A glycine, with no side chain to shield its backbone, lies in a strand of our target, a GRAM domain-containing protein from Saccharopolyspora. Two arginines follow on that strand, and a nearby helix presents a histidine, glutamates and threonines. The binder is a nanobody, numbered sequentially along its chain, as is the target. All structures and binding changes here are computed rather than measured.

Target sequence: MTLELPNAVPAIDGEVVGSRRWANRTQHSARAVGGRLYLTNLRVVFCPHAVDAALAGEFWWAPLQDIAEVGKEKRNFRQIYGGGLRNRMKITLRDGTAELFVVNKLDHAIEEIRTTANLV

Starting nanobody: QVQLVESGGALVQPGGSLRLSCAASGFTFSNAWVRWYRQAPGKEREWVAGMFTATDSKSYEDSVKGRFTISRDDARNTVYLQMNSLKPEDTAVYYCNVRDEDRYWGQGTQVTVSS

Predicted complex (target, then binder):
């Protein structure tokens, strides 16, 4: 098994990557950034594609212990350019901030992250 | 080299039960994500159940909750899918996988639920 995080993401000892999926992250309501969403035994990591990174697309990650909820955000047509044409995965952190991702197989992605983070 | 071999598929009547096995070689189920998928003729492969083995945390697709149970046996390096109250809609080839990537799919095991 050879899934690895990109070198741009600081390594953590003992971290194992469990999945990698295409994703679009909402950086603000007018922009969705394409990239890869990784699930590891320690965190969720978003890595923008090289083109999107050159256009100010941002890396993002959160330790699993900081995740308070993973659920769905209904379509929001006022956020078309931020990915609002599709239902999105919403990852809510303990500090109340949230991230939105368009992913394929949304129910599976939600359940897998919830399971790995030990959310009920 | 990681290999996963599915077995236990059979022809059963509606309401019947089967236990599928996913035996691993070249890989141990410690700190792993083990996933069961199924593919019916003419349909896309769909996720059925998953387990994160470090915590024995389990999840199920809605249509199988309460009927299917994922479990493991570390001594045999094997993960199981116990399928109860089987329905014709459960007819499919079943696959297990430890990565969400297409290139690690085995032959699968055929489950046929028919009266």
């Amino acid at each position: 098994m050879t899934l690895e995080l990109p070198n741009a993401v600081p390594a953590i000892d003992g971290e194992v990557v469990g999945s990698r999926r295409w994703a679009n992250r909402t950086q603000h309501s007018a922009r969705a950034v394409g990239g890869r969403l990784y699930l590891t035994n320690l965190r969720v990591v978003f890595c923008p594609h090289a083109v999107d990174a050159a256009l100010a697309g941002e890396f993002w990650w959160a330790p699993l212990q900081d995740i308070a909820e993973v659920g769905k955000e209904k379509r929001n047509f006022r956020q078309i350019y931020g990915g609002g044409l599709r239902n999105r995965m919403k990852i809510t952190l303990r500090d109340g901030t949230a991230e939105l991702f368009v992913v394929n197989k949304l129910d599976h992605a939600i359940e897998e992250i919830r399971t790995t983070a030990n959310l009920v | 080299q990681v290999q996963l071999v599915e077995s236990g598929g059979a022809l059963v009547q509606p309401g019947g039960s089967l236990r599928l096995s996913c035996a691993a070689s070249g890989f141990t189920f410690s700190n792993a994500w083990v996933r069961w998928y199924r593919q019916a003729p003419g349909k896309e492969r769909e996720w059925v159940a998953g387990m994160f083995t470090a915590t024995d945390s389990k999840s199920y697709e809605d249509s199988v909750k309460g009927r299917f149970t994922i479990s493991r046996d570390d001594a045999r390096n094997t993960v199981y899918l116990q399928m109860n109250s089987l329905k014709p809609e459960d007819t499919a080839v079943y696959y297990c996988n430890v990565r969400d990537e297409d290139r690690y799919w085995g032959q699968g095991t055929q489950v046929t639920v028919s009266s």

Each mutant is compared with its parent, the best design so far. Swaps are always in the nanobody, whose binding loops are CDR1, CDR2 and CDR3.

## Lysine at 35

Does R35→K undermine what the parent already does well?

Prediction: Yes, severely. In CDR1, R35 hydrogen-bonds to the backbone of target G18 and forms a salt bridge with target E112. The mutant has no reliable pose. Lysine keeps the charge, but probably cannot span both partners as arginine's broad guanidinium group does.

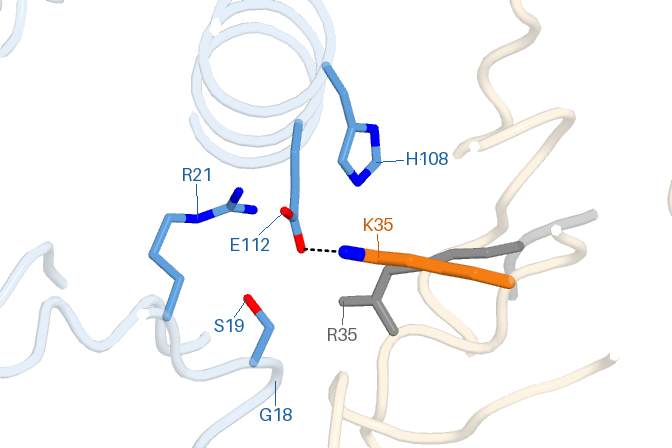
R35→K near target G18 and E112, with the old side chain gray, the new one orange and target residues blue. These views use one predicted model apiece and draw its polar contacts as dashes; the text goes by what most predictions agree on, which may be fewer bonds.

## Positions 33, 53 and 58

Does W33→F + T53→S + K58→Y leave binding intact?

Prediction: No, it greatly impairs binding. W33 in CDR1 lies against target V16, G18, T40, N41, E112 and T116, and hydrogen-bonds to the last. In CDR2, T53 has no lasting contact and K58 only grazes target T115. The mutant cannot be placed confidently. Losing the large indole ring is a plausible cause, though the swaps are not separated.

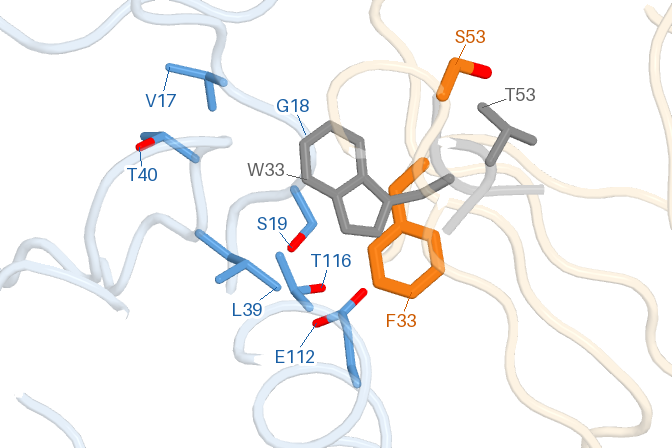
W33→F + T53→S, with target G18, L39, E112 and T116.

## Methionine at 101

Is E101→M expected to increase affinity?

Prediction: No, a large decrease is expected. E101 in CDR3 rests on target L3 and pairs with target R20. Methionine could offer hydrophobic contact but no salt bridge, which may be why no convincing pose emerges.

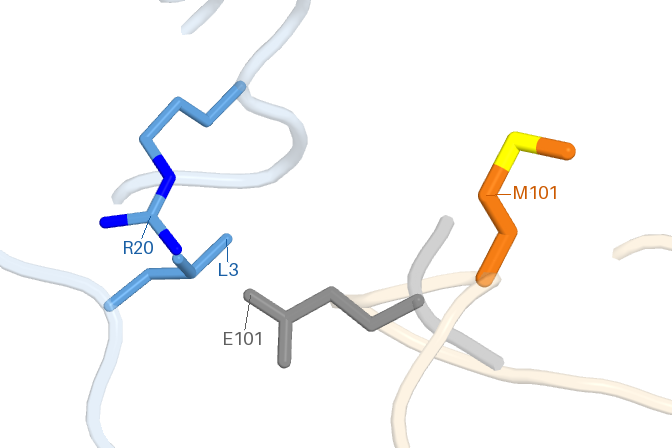
E101→M laid onto the parent's pose, near target L3 and R20.

## Glutamate at 99

Does R99→E make the nanobody stick better?

Prediction: No, it makes binding worse. R99 in CDR3 only brushes target M1, T2 and L3. The charge reversal leaves the pose uncertain, a result these faint contacts do not explain.

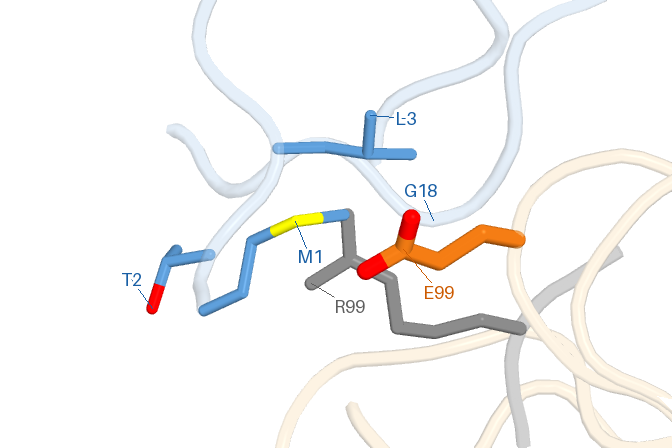
R99→E, with target M1, T2, L3 and G18.

## Positions 27, 55 and 99

Is F27→N + T55→G + R99→K bad news for binding?

Prediction: Yes, binding suffers badly. F27 in CDR1 has no stable target contact, T55 in CDR2 skims target T115, and R99 skims the target's N-terminus. No dependable pose remains. Removing an aromatic ring and adding a flexible glycine might loosen the loops, but no single swap can be blamed.

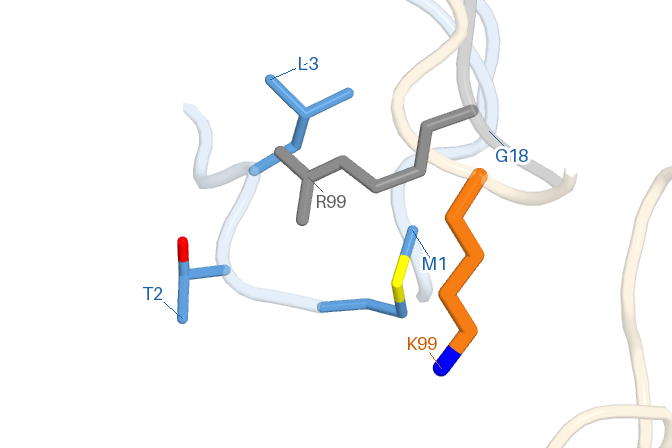
R99→K laid onto the parent's pose, near target M1, T2 and L3.

## Leucine at 34

Does V34→L undermine the parent's hold on the target?

Prediction: No, it builds on it, and this mutant becomes the parent. Neither side chain at this CDR1 position contacts the target consistently. Elsewhere, binder N31 gains contact with target N41, while binder D100 and E101 lose their salt bridges to target R21 and R20. The larger leucine may adjust the loop from within, but the contacts alone do not explain the gain.

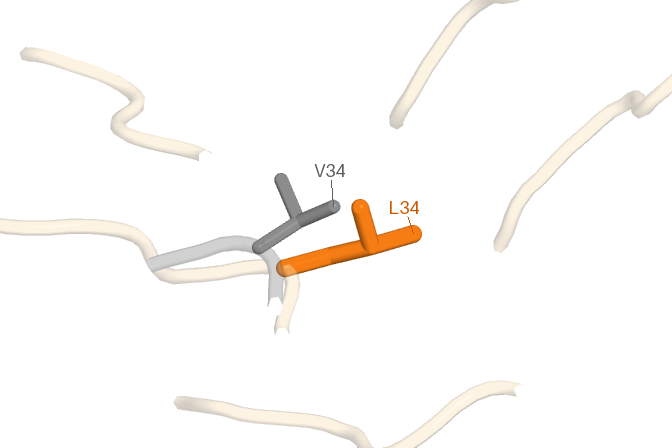
V34→L, with no target residue close enough to draw.

## Phenylalanine at 33

Does W33→F alone leave binding intact?

Prediction: No, it sharply impairs binding. W33 reaches from target V16, V17 and G18 across to the helix, where it hydrogen-bonds to target T116. Phenylalanine is smaller and lacks the ring NH. The mutant has no trustworthy pose, suggesting that this parent depends on the indole.

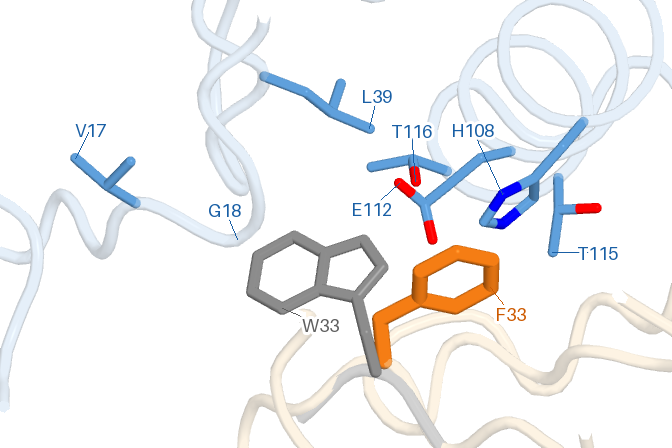
W33→F laid onto the parent's pose, near target G18, E112 and T116.

## Glutamate at 55

Is T55→E expected to raise affinity?

Prediction: No, a steep drop is expected. T55 sits at the rim, lightly touching target T115 and N118, and with glutamate the pose becomes doubtful. A longer, charged side chain may fit poorly there, though such slight contacts offer little evidence.

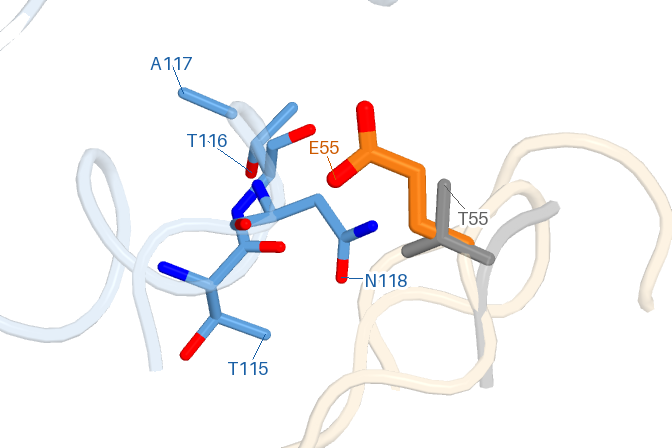
T55→E laid onto the parent's pose, near target T115 and N118.

## Positions 33, 55 and 99

Does W33→F + T55→A + R99→D make the nanobody stick better?

Prediction: Yes, it greatly improves binding, and all three swaps join V34→L in the new parent. The pose shifts. F33 makes a backbone-to-backbone hydrogen bond with target G18 and nestles against target G18, S19, L39 and E112. A55 meets target N41, whereas T55 grazed the helix end. D99 has no persistent contact, giving up R99's faint touch on the target's N-terminus.

Binder A32 and F52 gain contacts with target G18 and V16, respectively, while binder N31 and Y37 lose theirs with target N41 and H108. Binder R35 gives up its bond to target G18 and approaches the like-charged target R21. Since W33→F alone was harmful, the gain seems to need one or both accompanying swaps, perhaps to permit the new pose.

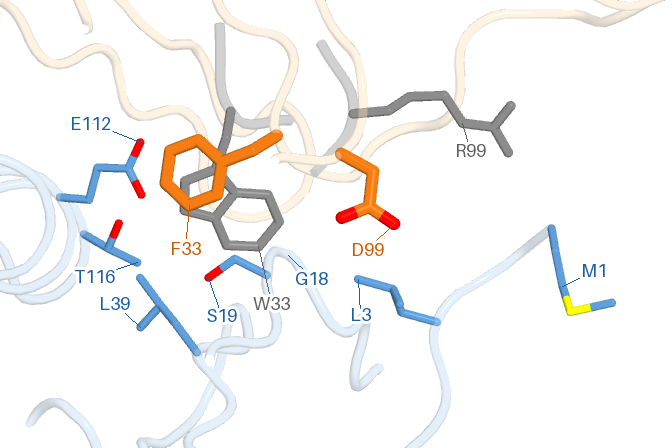
W33→F + R99→D, with target L3, G18, S19, L39 and E112.

## Threonine at 101

Is E101→T bad news for binding?

Prediction: Yes, binding suffers heavily. In this parent, E101 forms salt bridges with target R20 and R36. Short, neutral threonine can replace neither, which probably accounts for the lack of a settled pose.

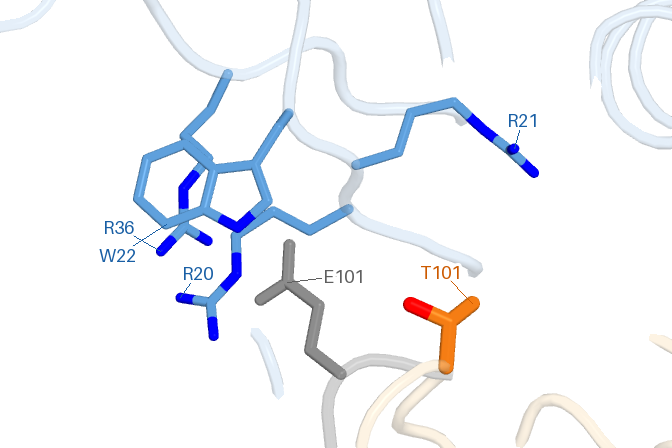
E101→T laid onto the parent's pose, near target R20 and R36.

## Leucine at 57

Does S57→L undermine what the parent does well?

Prediction: Yes, by a wide margin. S57 in CDR2 hydrogen-bonds to target T116, whereas leucine simply leans on target T115 and T116. Binder F33, F52 and A55 also lose contact with target S19, V16 and N41, respectively. The added bulk appears to disturb neighboring packing while costing a polar bond.

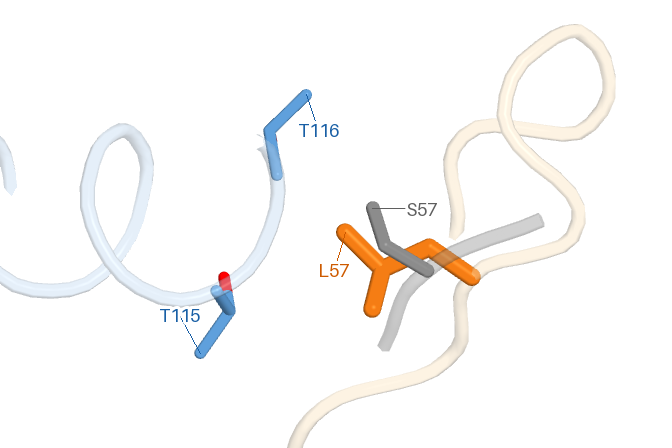
S57→L beside target T115 and T116.

## Tyrosine at 33

Does F33→Y leave binding intact?

Prediction: No, it impairs binding severely. Tyrosine keeps the backbone bond to target G18 and most of the packing, but loses target S19. Binder A32 leaves target G18, and binder S57 loses its bond to target T116. New contacts, including a hydrogen bond from binder Y37 to target H108, do not compensate. Accommodating the hydroxyl may nudge the interface out of register.

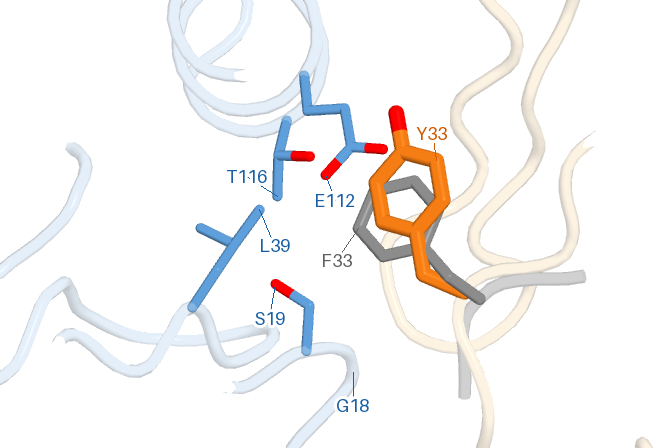
F33→Y among target G18, S19, L39 and E112.

## Lysine at 101

Is E101→K expected to increase affinity?

Prediction: No, a large decrease is expected. A positive side chain replaces the carboxylate that paired with target R20 and R36, and no credible pose is found. Attraction has probably turned into repulsion.

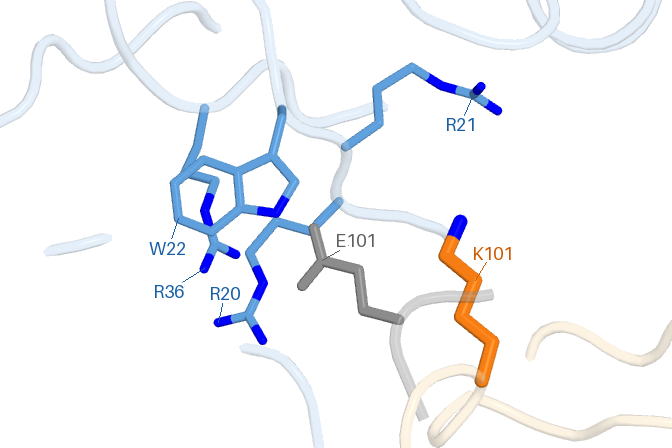
E101→K laid onto the parent's pose, near target R20 and R36.

## Positions 33, 58 and 101

Does F33→W + K58→T + E101→A tighten the nanobody's grip?

Prediction: No, it makes binding far worse. Alanine cannot pair with target R20 and R36, and tryptophan may not suit F33's place against target G18 and L39. K58 had only glancing contact with target T115. The pose is unresolved; the lost charge fits the other results at 101, but is not isolated here.

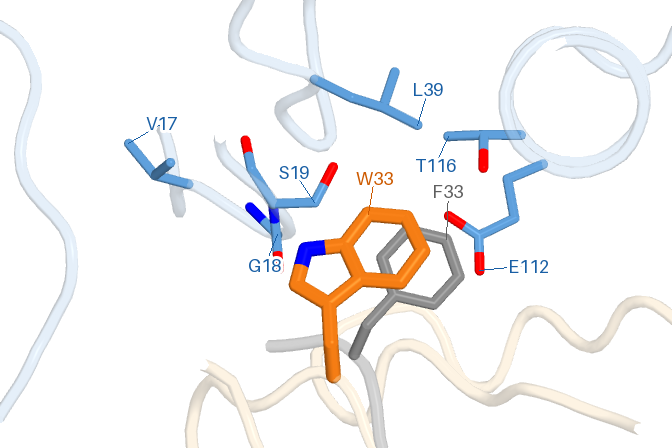
F33→W laid onto the parent's pose, near target G18, L39 and E112.

## Arginine at 57

Is S57→R bad news for binding?

Prediction: Yes, binding suffers. Arginine trades serine's hydrogen bond to target T116 for one to the backbone of target T115, and lies along target T115, T116 and N118. Retaining a polar bond may explain why it costs less than leucine, but touching more residues does not guarantee a better fit.

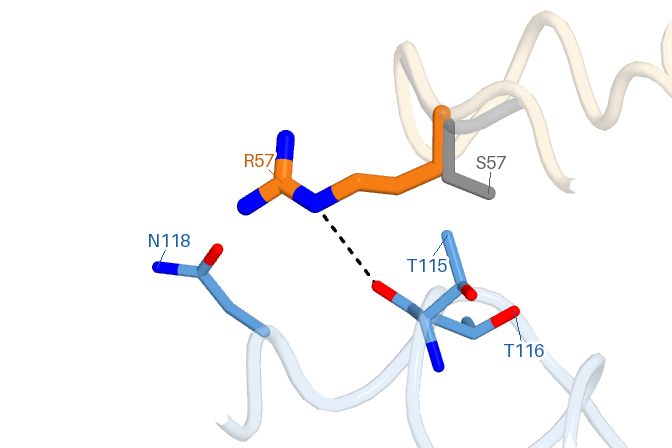
S57→R beside target T115, T116 and N118.

## Positions 33, 35 and 57

Does F33→L + R35→Q + S57→W undermine the parent's strengths?

Prediction: Yes, drastically. The swaps remove the aromatic ring against target G18 and L39, the charge paired with target E112, and the hydroxyl bonded to target T116. Any of these could contribute to the absence of a reliable pose.

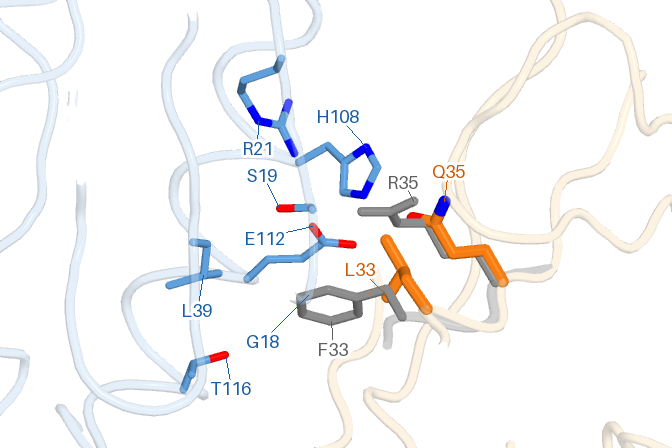
F33→L + R35→Q laid onto the parent's pose, near target G18, L39, H108 and E112.

## Alanine at 100

Does D100→A leave binding intact?

Prediction: No, it greatly weakens binding. D100 in CDR3 has no regular target partner. Alanine gains contact with target L3, as does binder N31 with target V16, but binder A32, F33 and S57 lose their respective links to target G18, S19 and T116. Aspartate may act indirectly, through loop shape or charge.

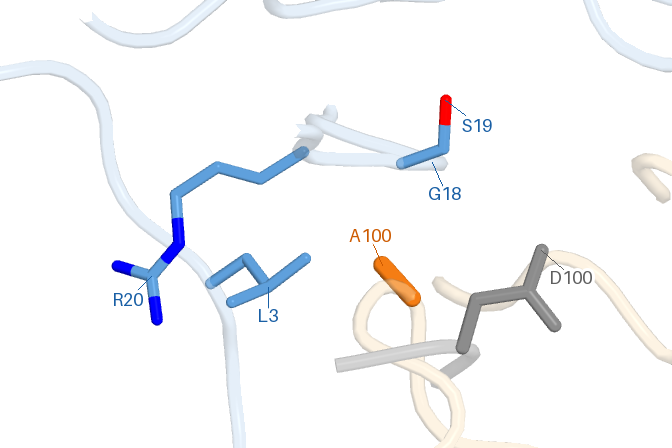
D100→A near target L3, G18, S19 and R20, with the parent laid onto the mutant's pose.

## Positions 57, 59 and 100

Is S57→T + S59→G + D100→E expected to raise affinity?

Prediction: No, a large fall is expected. T57 touches target T115 and T116 without serine's hydrogen bond. S59 in CDR2 fitted against target E111, E112 and T115, while glycine hardly reaches the last. E100 gains a salt bridge with target R21 but comes close to the negative target E112. Poorer contact with the helix and charge repulsion may together outweigh the new bridge.

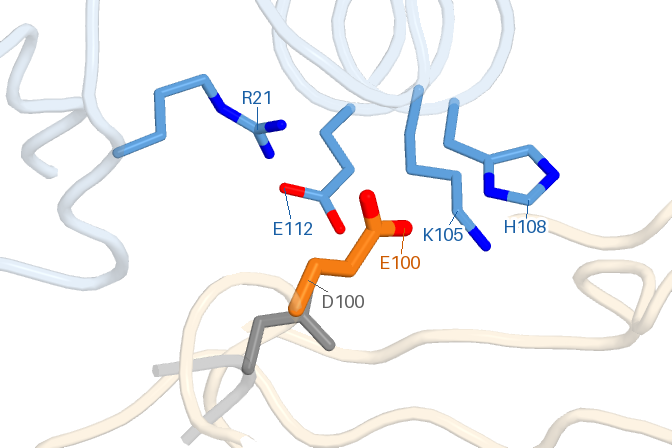
D100→E, with target R21, K105, H108 and E112.

## What this target wants

The best design carries W33→F + V34→L + T55→A + R99→D. It is predicted to bind far better than the starting nanobody, with a confidently modelled interface.

Final nanobody: QVQLVESGGALVQPGGSLRLSCAASGFTFSNAFLRWYRQAPGKEREWVAGMFTAADSKSYEDSVKGRFTISRDDARNTVYLQMNSLKPEDTAVYYCNVDDEDRYWGQGTQVTVSS

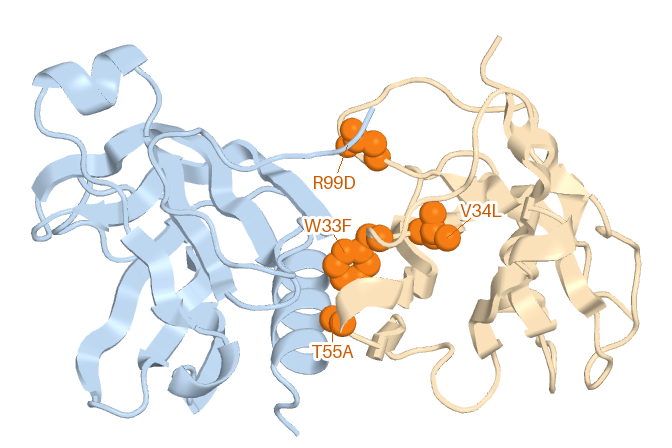
The final complex, with the target pale blue, the nanobody pale orange and side chains changed from the start as orange spheres.

The predictions favor aromatic cover around target G18, supplied by binder F33 and F52, together with a backbone hydrogen bond to that glycine. Phenylalanine at 33 is favored only in the shifted pose, alongside L34, A55 and D99. Along the target helix, the favored design has arginine at 35 for target E112, small serines at 57 and 59, and framework W47 and K65 meeting target H108 and E111. Target R20 and R36 call for a negative partner, glutamate at 101.

The predictions argue against neutral or positive residues at 101, lysine at 35, tyrosine at 33, glutamate at 55 and bulk at 57. They also favor keeping aspartate at 100 which, like leucine at 34, matters without steadily touching the target.